# Swapping side chains in a minibinder for a diguanylate cyclase

The target was a diguanylate cyclase from an Actinomycetes bacterium.

Target sequence: MHSHDGIQDSFTRLSAPSALYEHLRRELSRCERDGSALWLIRFVLKAHSPYEFEVLSFAQTLHEICRVEDLCARTGELEFILVLRSDEKGAHIALRRIWEKWQIDPEYSALECSSISSNTGEGALELLNRLELEPTLTSL

Starting binder: EEELSAEELEEFFDEFEEALESGDEEELLDAANRLLASMDSKDFFFRSFANAVDRFENGGDGDELEELLAVFSLFYRSWRRRQ

In silico complex, binder last:
């Protein structure tokens, strides 16, 4: 039995906050060894209650676009973080695909996003804190 | 069933941060458990925070502490944005 029983958000099947932290810790250690960086994208869904349908729909959008090697986490009621093993160009492509797919349905609430890349020697907690402080954008 | 007021929950957040600054693990664990006791069990963060507290209590090393802090930070910032 795994020691992390709350690894996934049961509603969306996206990773829970604890799983995100553990994933980042492992990935940043790998990045130190091979000199690479991670790209993180934070999404904020500007929905109002009741938002359960939109949360599921957005989670499905993430599941459809993200690769198996990417991590998609739910980090709040209406907040999500995507962790990518890619360069800036790949991160931009992923972001634009998610953004454009969400915009197809005019009934869905507005989406905001922000993105950063990891710095050499940066820990998972530092990286998450930096992402939280990065201003979100309302348009691409 | 009843949710704490924003003022009451903010006091629990403050207690946790104060305990963290003290460096006393027993004090931090006590503050974490008081915060858990004040949370609605249906809160999005309840299970993640409860699990992080449990792992810190059982393991108690730097990795478990950092996990607890990461979950706390996400919880606190999400709560603040809703105020």
């Amino acid at each position: 039995m795994h020691s992390h029983d709350g690894i996934q958000d049961s509603f969306t099947r996206l990773s829970a906050p604890s799983a995100l932290y553990e994933h980042l810790r492992r990935e940043l250690s790998r990045c130190e060894r091979d000199g690479s960086a991670l790209w993180l994208i934070r999404f904020v869904l500007k929905a109002h209650s009741p938002y359960e349908f939109e949360v599921l729909s957005f989670a499905q959008t993430l599941h459809e676009i993200c690769r198996v090697e990417d991590l998609c986490a739910r980090t709040g009621e209406l907040e999500f973080i995507l962790v990518l093993r890619s360069d800036e160009k790949g991160a931009h492509i992923a972001l634009r695909r998610i953004w454009e797919k969400w915009q197809i349905d005019p009934e869905y609430s507005a989406l905001e996003c922000s993105s950063i890349s990891s710095n050499t020697g940066e820990g998972a907690l530092e990286l998450l804190n930096r992402l939280e402080l990065e201003p979100t954008l309302t348009s691409l | 069933e009843e949710e704490l007021s924003a003022e009451e929950l903010e006091e629990f957040f403050d207690e946790f941060e104060e305990a963290l600054e003290s460096g006393d693990e027993e004090e931090l664990l006590d503050a974490a458990n008081r915060l858990l006791a004040s949370m609605d069990s249906k809160d999005f963060f309840f299970r993640s925070f409860a699990n992080a507290v449990d792992r810190f209590e059982n393991g108690g090393d730097g990795d478990e502490l950092e996990e607890l802090l990461a979950v706390f930070s996400l919880f606190y910032r999400s709560w603040r944005r809703r105020q």

All structures and binding effects here were computed, not measured, and experiments might show otherwise.

## Round 1: E67F

Binder Glu67 hydrogen-bonded to target Ser18 and lay against Tyr21, near the like-charged Glu22. The predicted grip of the E67F variant loosened sharply. No reliable bound structure emerged. Losing the hydrogen bond may have mattered to this template, the starting design.

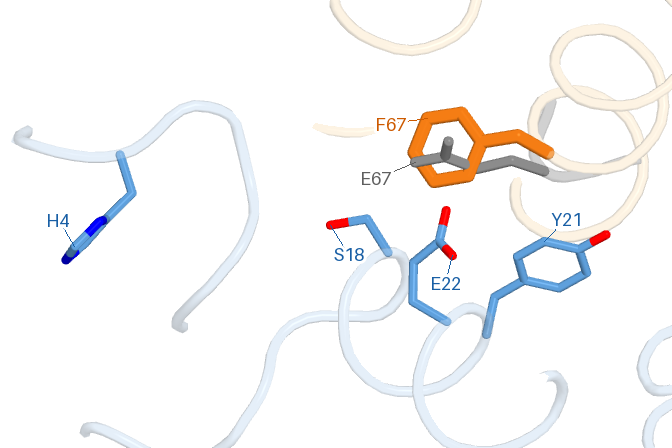
E67F beside target Ser18, Tyr21 and Glu22, with the old side chain gray, the new one orange and target residues blue. Each close-up shows one of several predicted models, with close polar atoms joined by dashes; only those that persist from model to model count as bonds in the text.

## Round 2: A32G+E67F

The same swap was paired with one at binder Ala32, a helical residue without steady target contact. The predicted effect was much weaker binding. Placement was again uncertain, so glycine offered no apparent rescue.

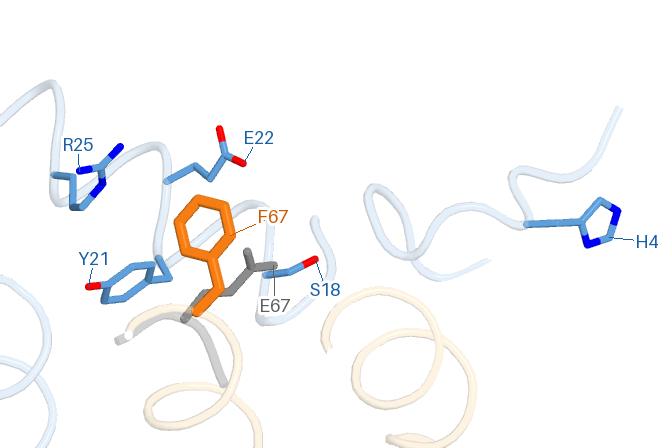
E67F near target Ser18, Tyr21, Glu22 and Arg25.

## Round 3: F45I+L69M+R77K

Binder Phe45 covered target Pro17, Thr75 and Gly76, while Leu69 met target Leu125 and Arg77 met target Glu132. With these swaps, predicted binding weakened. Met69 and Lys77 kept their partners, but Ile45 only grazed its patch, and binder Phe44 slid toward target Asp9 and Ala16. The lost aromatic surface was a plausible cause, though it was not tested alone.

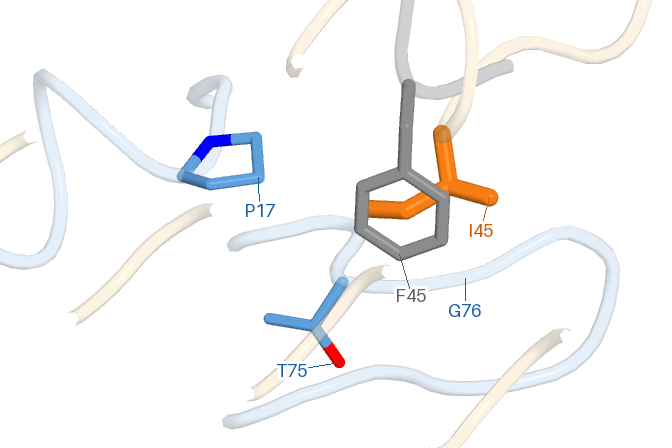
F45I beside target Pro17, Thr75 and Gly76.

## Round 4: L69Y

Binder Leu69 rested against target Leu125. The prediction for L69Y was a setback. Tyrosine still reached Leu125, but binder Ser48 left target Pro17, and binder Ser73 lost its hydrogen bond to target Asn129. The larger ring may have propped the surfaces apart.

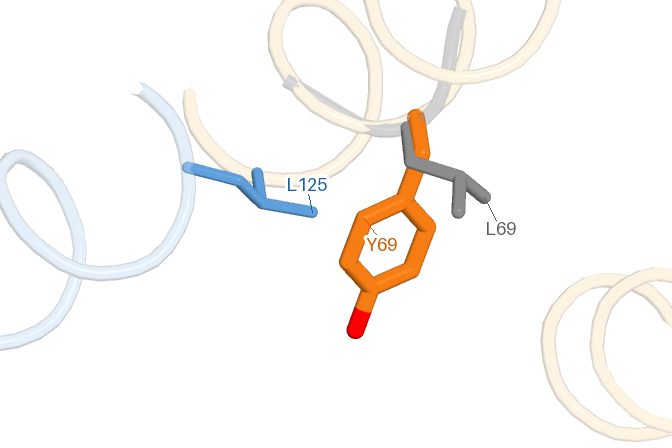
L69Y beside target Leu125.

## Round 5: A70G+L74I

Binder Ala70 touched target Tyr21, and Leu74 touched target Pro17, Thr75 and Glu132. The variant's modelled grip loosened, and its position became uncertain. Glycine and β-branched isoleucine both favor helices less than the residues they replaced, so either could have contributed.

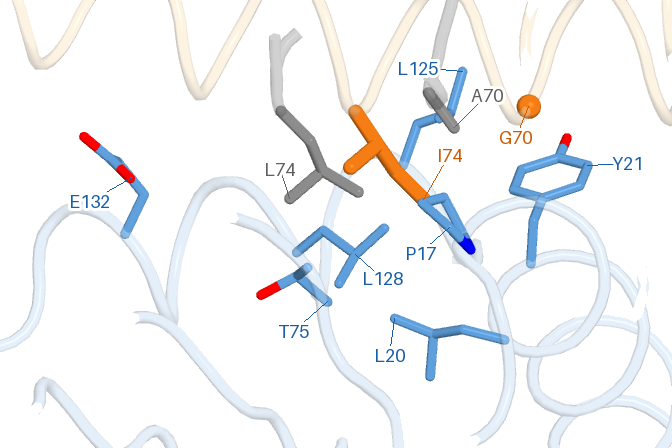
A70G+L74I among target Pro17, Tyr21, Thr75 and Glu132.

## Round 6: L69A+R77G

Binder Leu69 and Arg77 leaned on target Leu125 and Glu132, respectively. The expected effect of L69A+R77G was much stronger binding, and this variant became the template. Ala69 still met Leu125, while Gly77 hardly reached Glu132. Binder Phe44, Val71 and Arg81 gained contact with target Asp9, Pro17 and Arg42, respectively. Smaller side chains perhaps let the helix seat better, although neither swap could be credited alone.

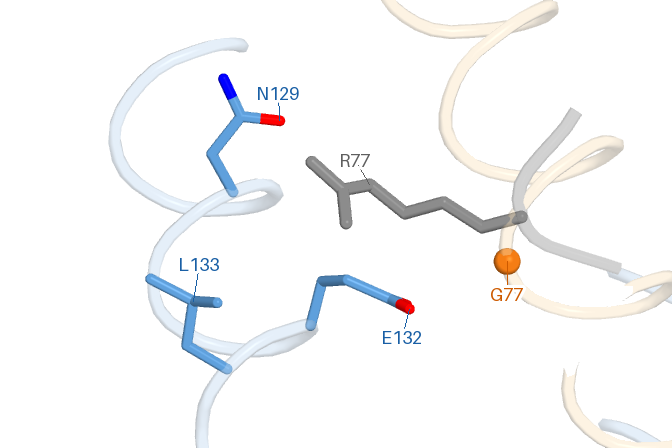
R77G near target Asn129, Glu132 and Leu133.

## Round 7: L74V

In the new template, binder Leu74 lay against target Pro17 and Thr75. With L74V, predicted binding weakened greatly. No dependable docking was found. Shorter and branched nearer the backbone, valine probably filled this site poorly.

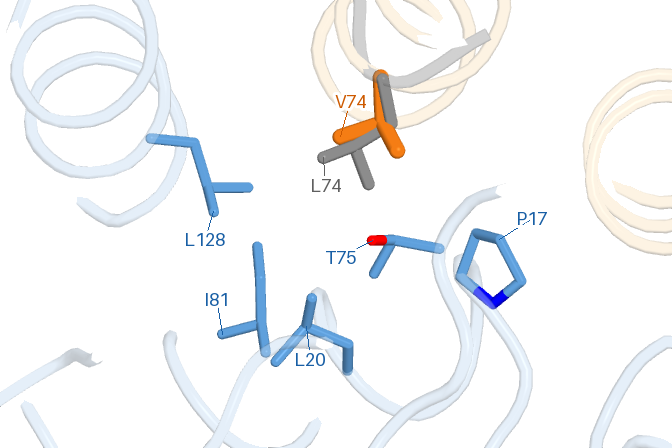
L74V laid onto the template's pose, near target Pro17, Leu20, Thr75, Ile81 and Leu128.

## Round 8: V71W

Binder Val71 touched target Pro17. The computed verdict on V71W was a large setback. Tryptophan reached Pro17, Tyr21 and Leu125, but the binder shifted, and its Phe44, Phe45 and Ser48 lost contact with target Asp9, Gly76 and Pro17, respectively. The bulky ring seemed to gain its partners by displacing the rest of the interface.

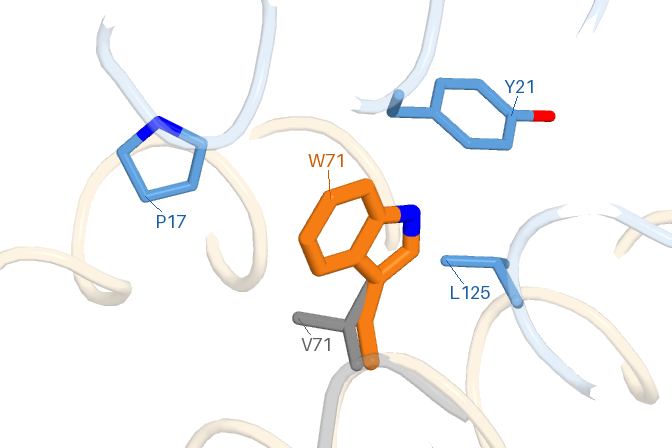
V71W near target Pro17, Tyr21 and Leu125, with the old binder laid onto the new pose.

## Round 9: L74F

This swap enlarged binder Leu74, the neighbor of target Pro17 and Thr75. The predicted grip of the L74F variant loosened. The ring additionally reached target Leu20, Ile81 and Leu128, but binder Ser48 and Val71 left Pro17, and Phe44 left target Asp9. Together with round 7, this suggested a hydrophobic site that suited leucine's size and shape.

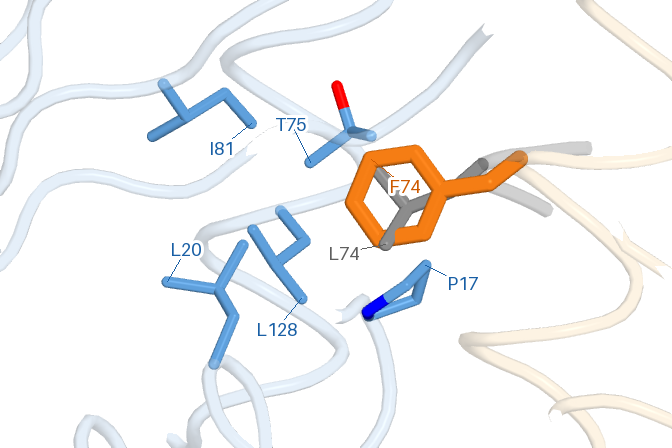
L74F among target Pro17, Leu20, Thr75, Ile81 and Leu128.

## Round 10: S48D

Binder Ser48 sat against target Pro17. The predicted effect of S48D was stronger binding, and the swap entered the template. Aspartate kept that contact and hydrogen-bonded to both the backbone and side chain of target Ser18. Carboxylates suit the exposed backbone NH groups at the start of a helix, where Ser18 lay. This probably outweighed the contacts lost, including binder Val71 with Pro17 and binder Arg82 with target Tyr51.

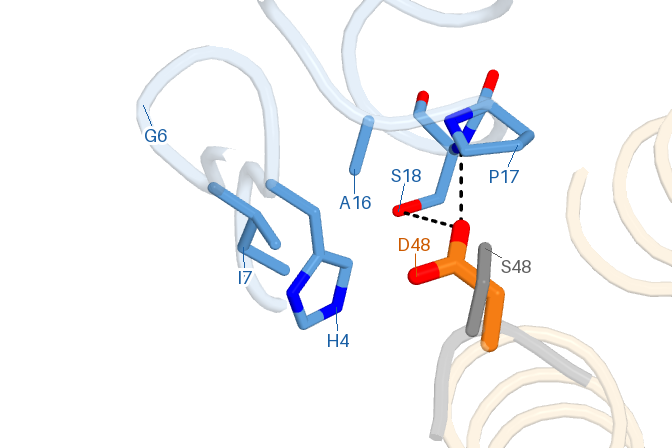
S48D beside target Ala16, Pro17 and Ser18.

## Round 11: E67F

Binder Glu67 now touched target Tyr21 near Glu22, without its bond to Ser18. With E67F, predicted binding held steady, and the template was retained. Phenylalanine met Ser18 and Tyr21, binder Arg55 formed a salt bridge with Glu22, and binder Leu74 traded target Thr75 for Leu128. The swaps adopted since round 1 had perhaps made Glu67 dispensable.

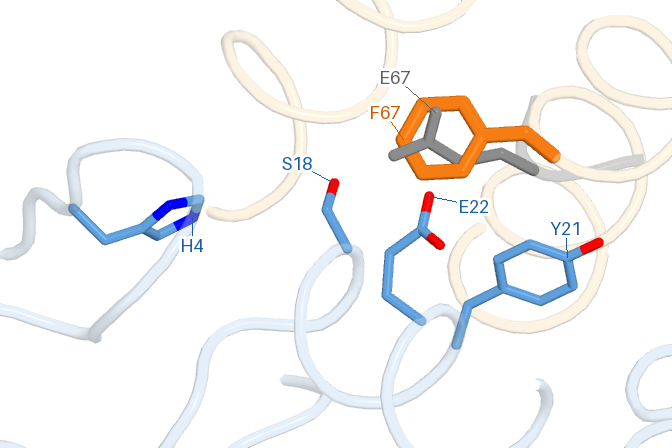
E67F near target His4, Ser18, Tyr21 and Glu22.

## Round 12: F44Q+A70V+L74S

The binder's loop residue Phe44 lay across target Pro17 and the stretch from Arg74 to Glu77. Binder Ala70 met target Tyr21, and Leu74 met Pro17 and Thr75. The prediction was a large setback, with no trustworthy bound arrangement. Two hydrophobic side chains had become polar and a small one had grown, so no single cause could be separated.

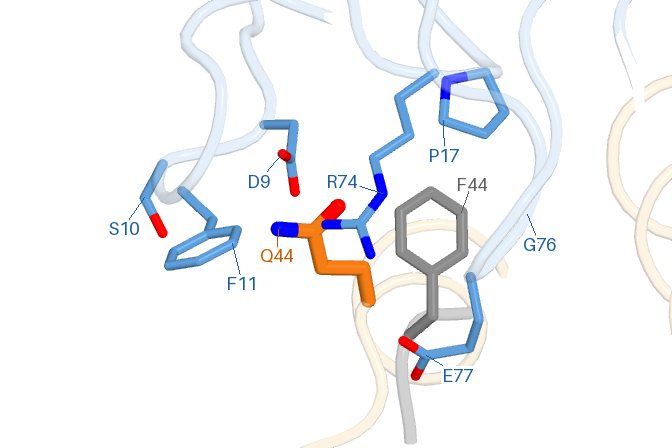
F44Q laid onto the template's pose, near target Pro17, Arg74, Gly76 and Glu77.

## Round 13: L20Y+S73T+Y76R

Binder Ser73 hydrogen-bonded to target Asn129, whereas binder Leu20 and Tyr76 had no steady target partners. The variant's modelled grip tightened, making it the template. Tyr20 reached target Leu125, which binder Glu66 released, and binder Asp63 pressed against target Arg25. Thr73 preserved the hydrogen bond, and Arg76 made no lasting contact. The new aromatic contact may have helped, but the swaps were only tested together.

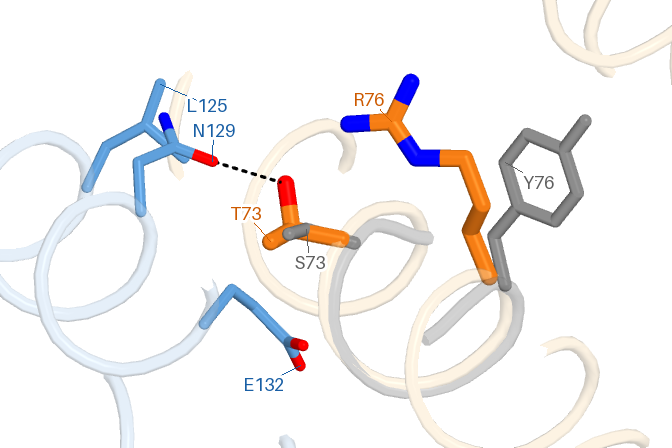
S73T+Y76R near target Leu125, Asn129 and Glu132.

## Round 14: E67F

In this template, binder Glu67 touched target His4 and Tyr21 and again bonded to Ser18, still close to Glu22. The modelled effect of E67F was neither stronger nor weaker binding, and it was not adopted. The ring met Ser18 and Tyr21, while binder Arg55 exchanged His4 for a salt bridge with Glu22. Gains and losses apparently balanced, perhaps because binder Asp48 also held Ser18.

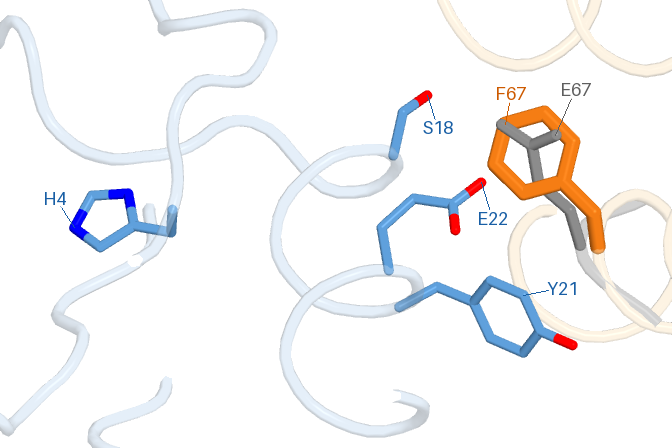
E67F beside target His4, Ser18, Tyr21 and Glu22.

## Round 15: F44M+A70E

Binder Phe44 spanned target Pro17 and Arg74 through Glu77, and Ala70 faced target Tyr21. With F44M+A70E, predicted binding weakened severely. The binder could not be placed reliably. Methionine lacked the flat ring and glutamate brought bulk and charge to a close contact, so either might have been responsible.

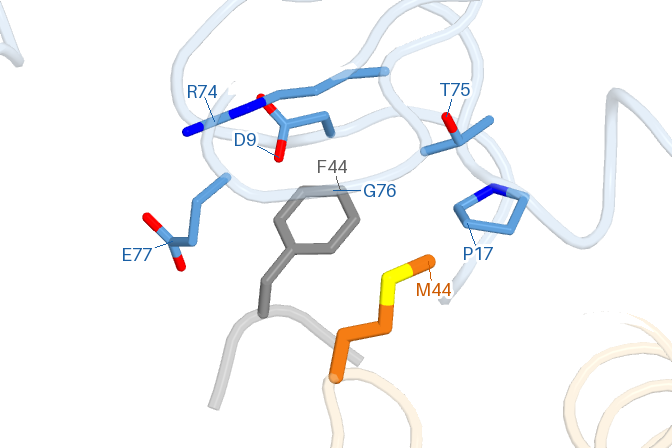
F44M near target Pro17, Arg74, Thr75, Gly76 and Glu77.

## Round 16: R47E

Binder Arg47 hydrogen-bonded to the backbone of target Gln8. The computed verdict on R47E was a neutral change, and the template stood. Glutamate found no steady partner, and binder Arg55 and Glu67 lost touch with target His4. These contacts near the target's N-terminus seemed to contribute little.

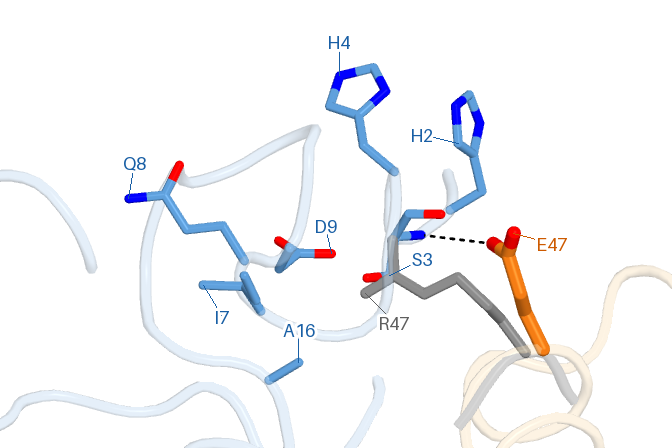
R47E near target His4, Ile7, Gln8 and Asp9.

## What the predictions favored

The best design came from round 13 and carried L20Y+S48D+L69A+S73T+Y76R+R77G. Its interface was modelled with confidence, and its predicted binding was far better than the starting design's.

Final binder: EEELSAEELEEFFDEFEEAYESGDEEELLDAANRLLASMDSKDFFFRDFANAVDRFENGGDGDELEELAAVFTLFRGSWRRRQ

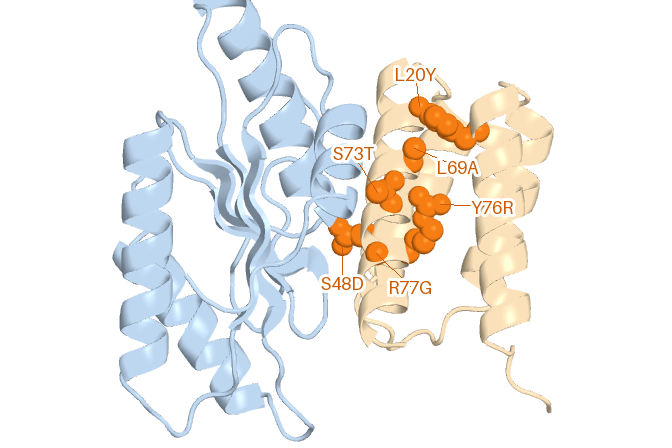
The final complex, with the target pale blue, the binder pale orange and side chains that differ from the start as orange spheres.

The predictions favored hydrophobic cover around target Pro17, Thr75 and Gly76, supplied by binder Phe44, Phe45 and Leu74, with aspartate at binder position 48 bonding to target Ser18. Leucine outperformed both valine and phenylalanine at 74. Every variant that altered Phe44, Phe45 or Ala70 fared worse, although always alongside other swaps.

On the binder's fourth helix, the preferred design had small residues at 69, 70 and 77, facing target Leu125, Tyr21 and Glu132, and a hydroxyl at 73 for target Asn129. Binder Tyr20 added cover over Leu125. Salt bridges from binder Asp63 to target Arg25, and from binder Arg81 to target Glu79 and Glu132, were retained but never tested. Binder position 47 tolerated charge reversal, while 67 accepted phenylalanine only in the later templates.

The main thing to avoid was added bulk at binder positions 69, 71 and 74, where larger rings disturbed contacts elsewhere and weakened predicted binding.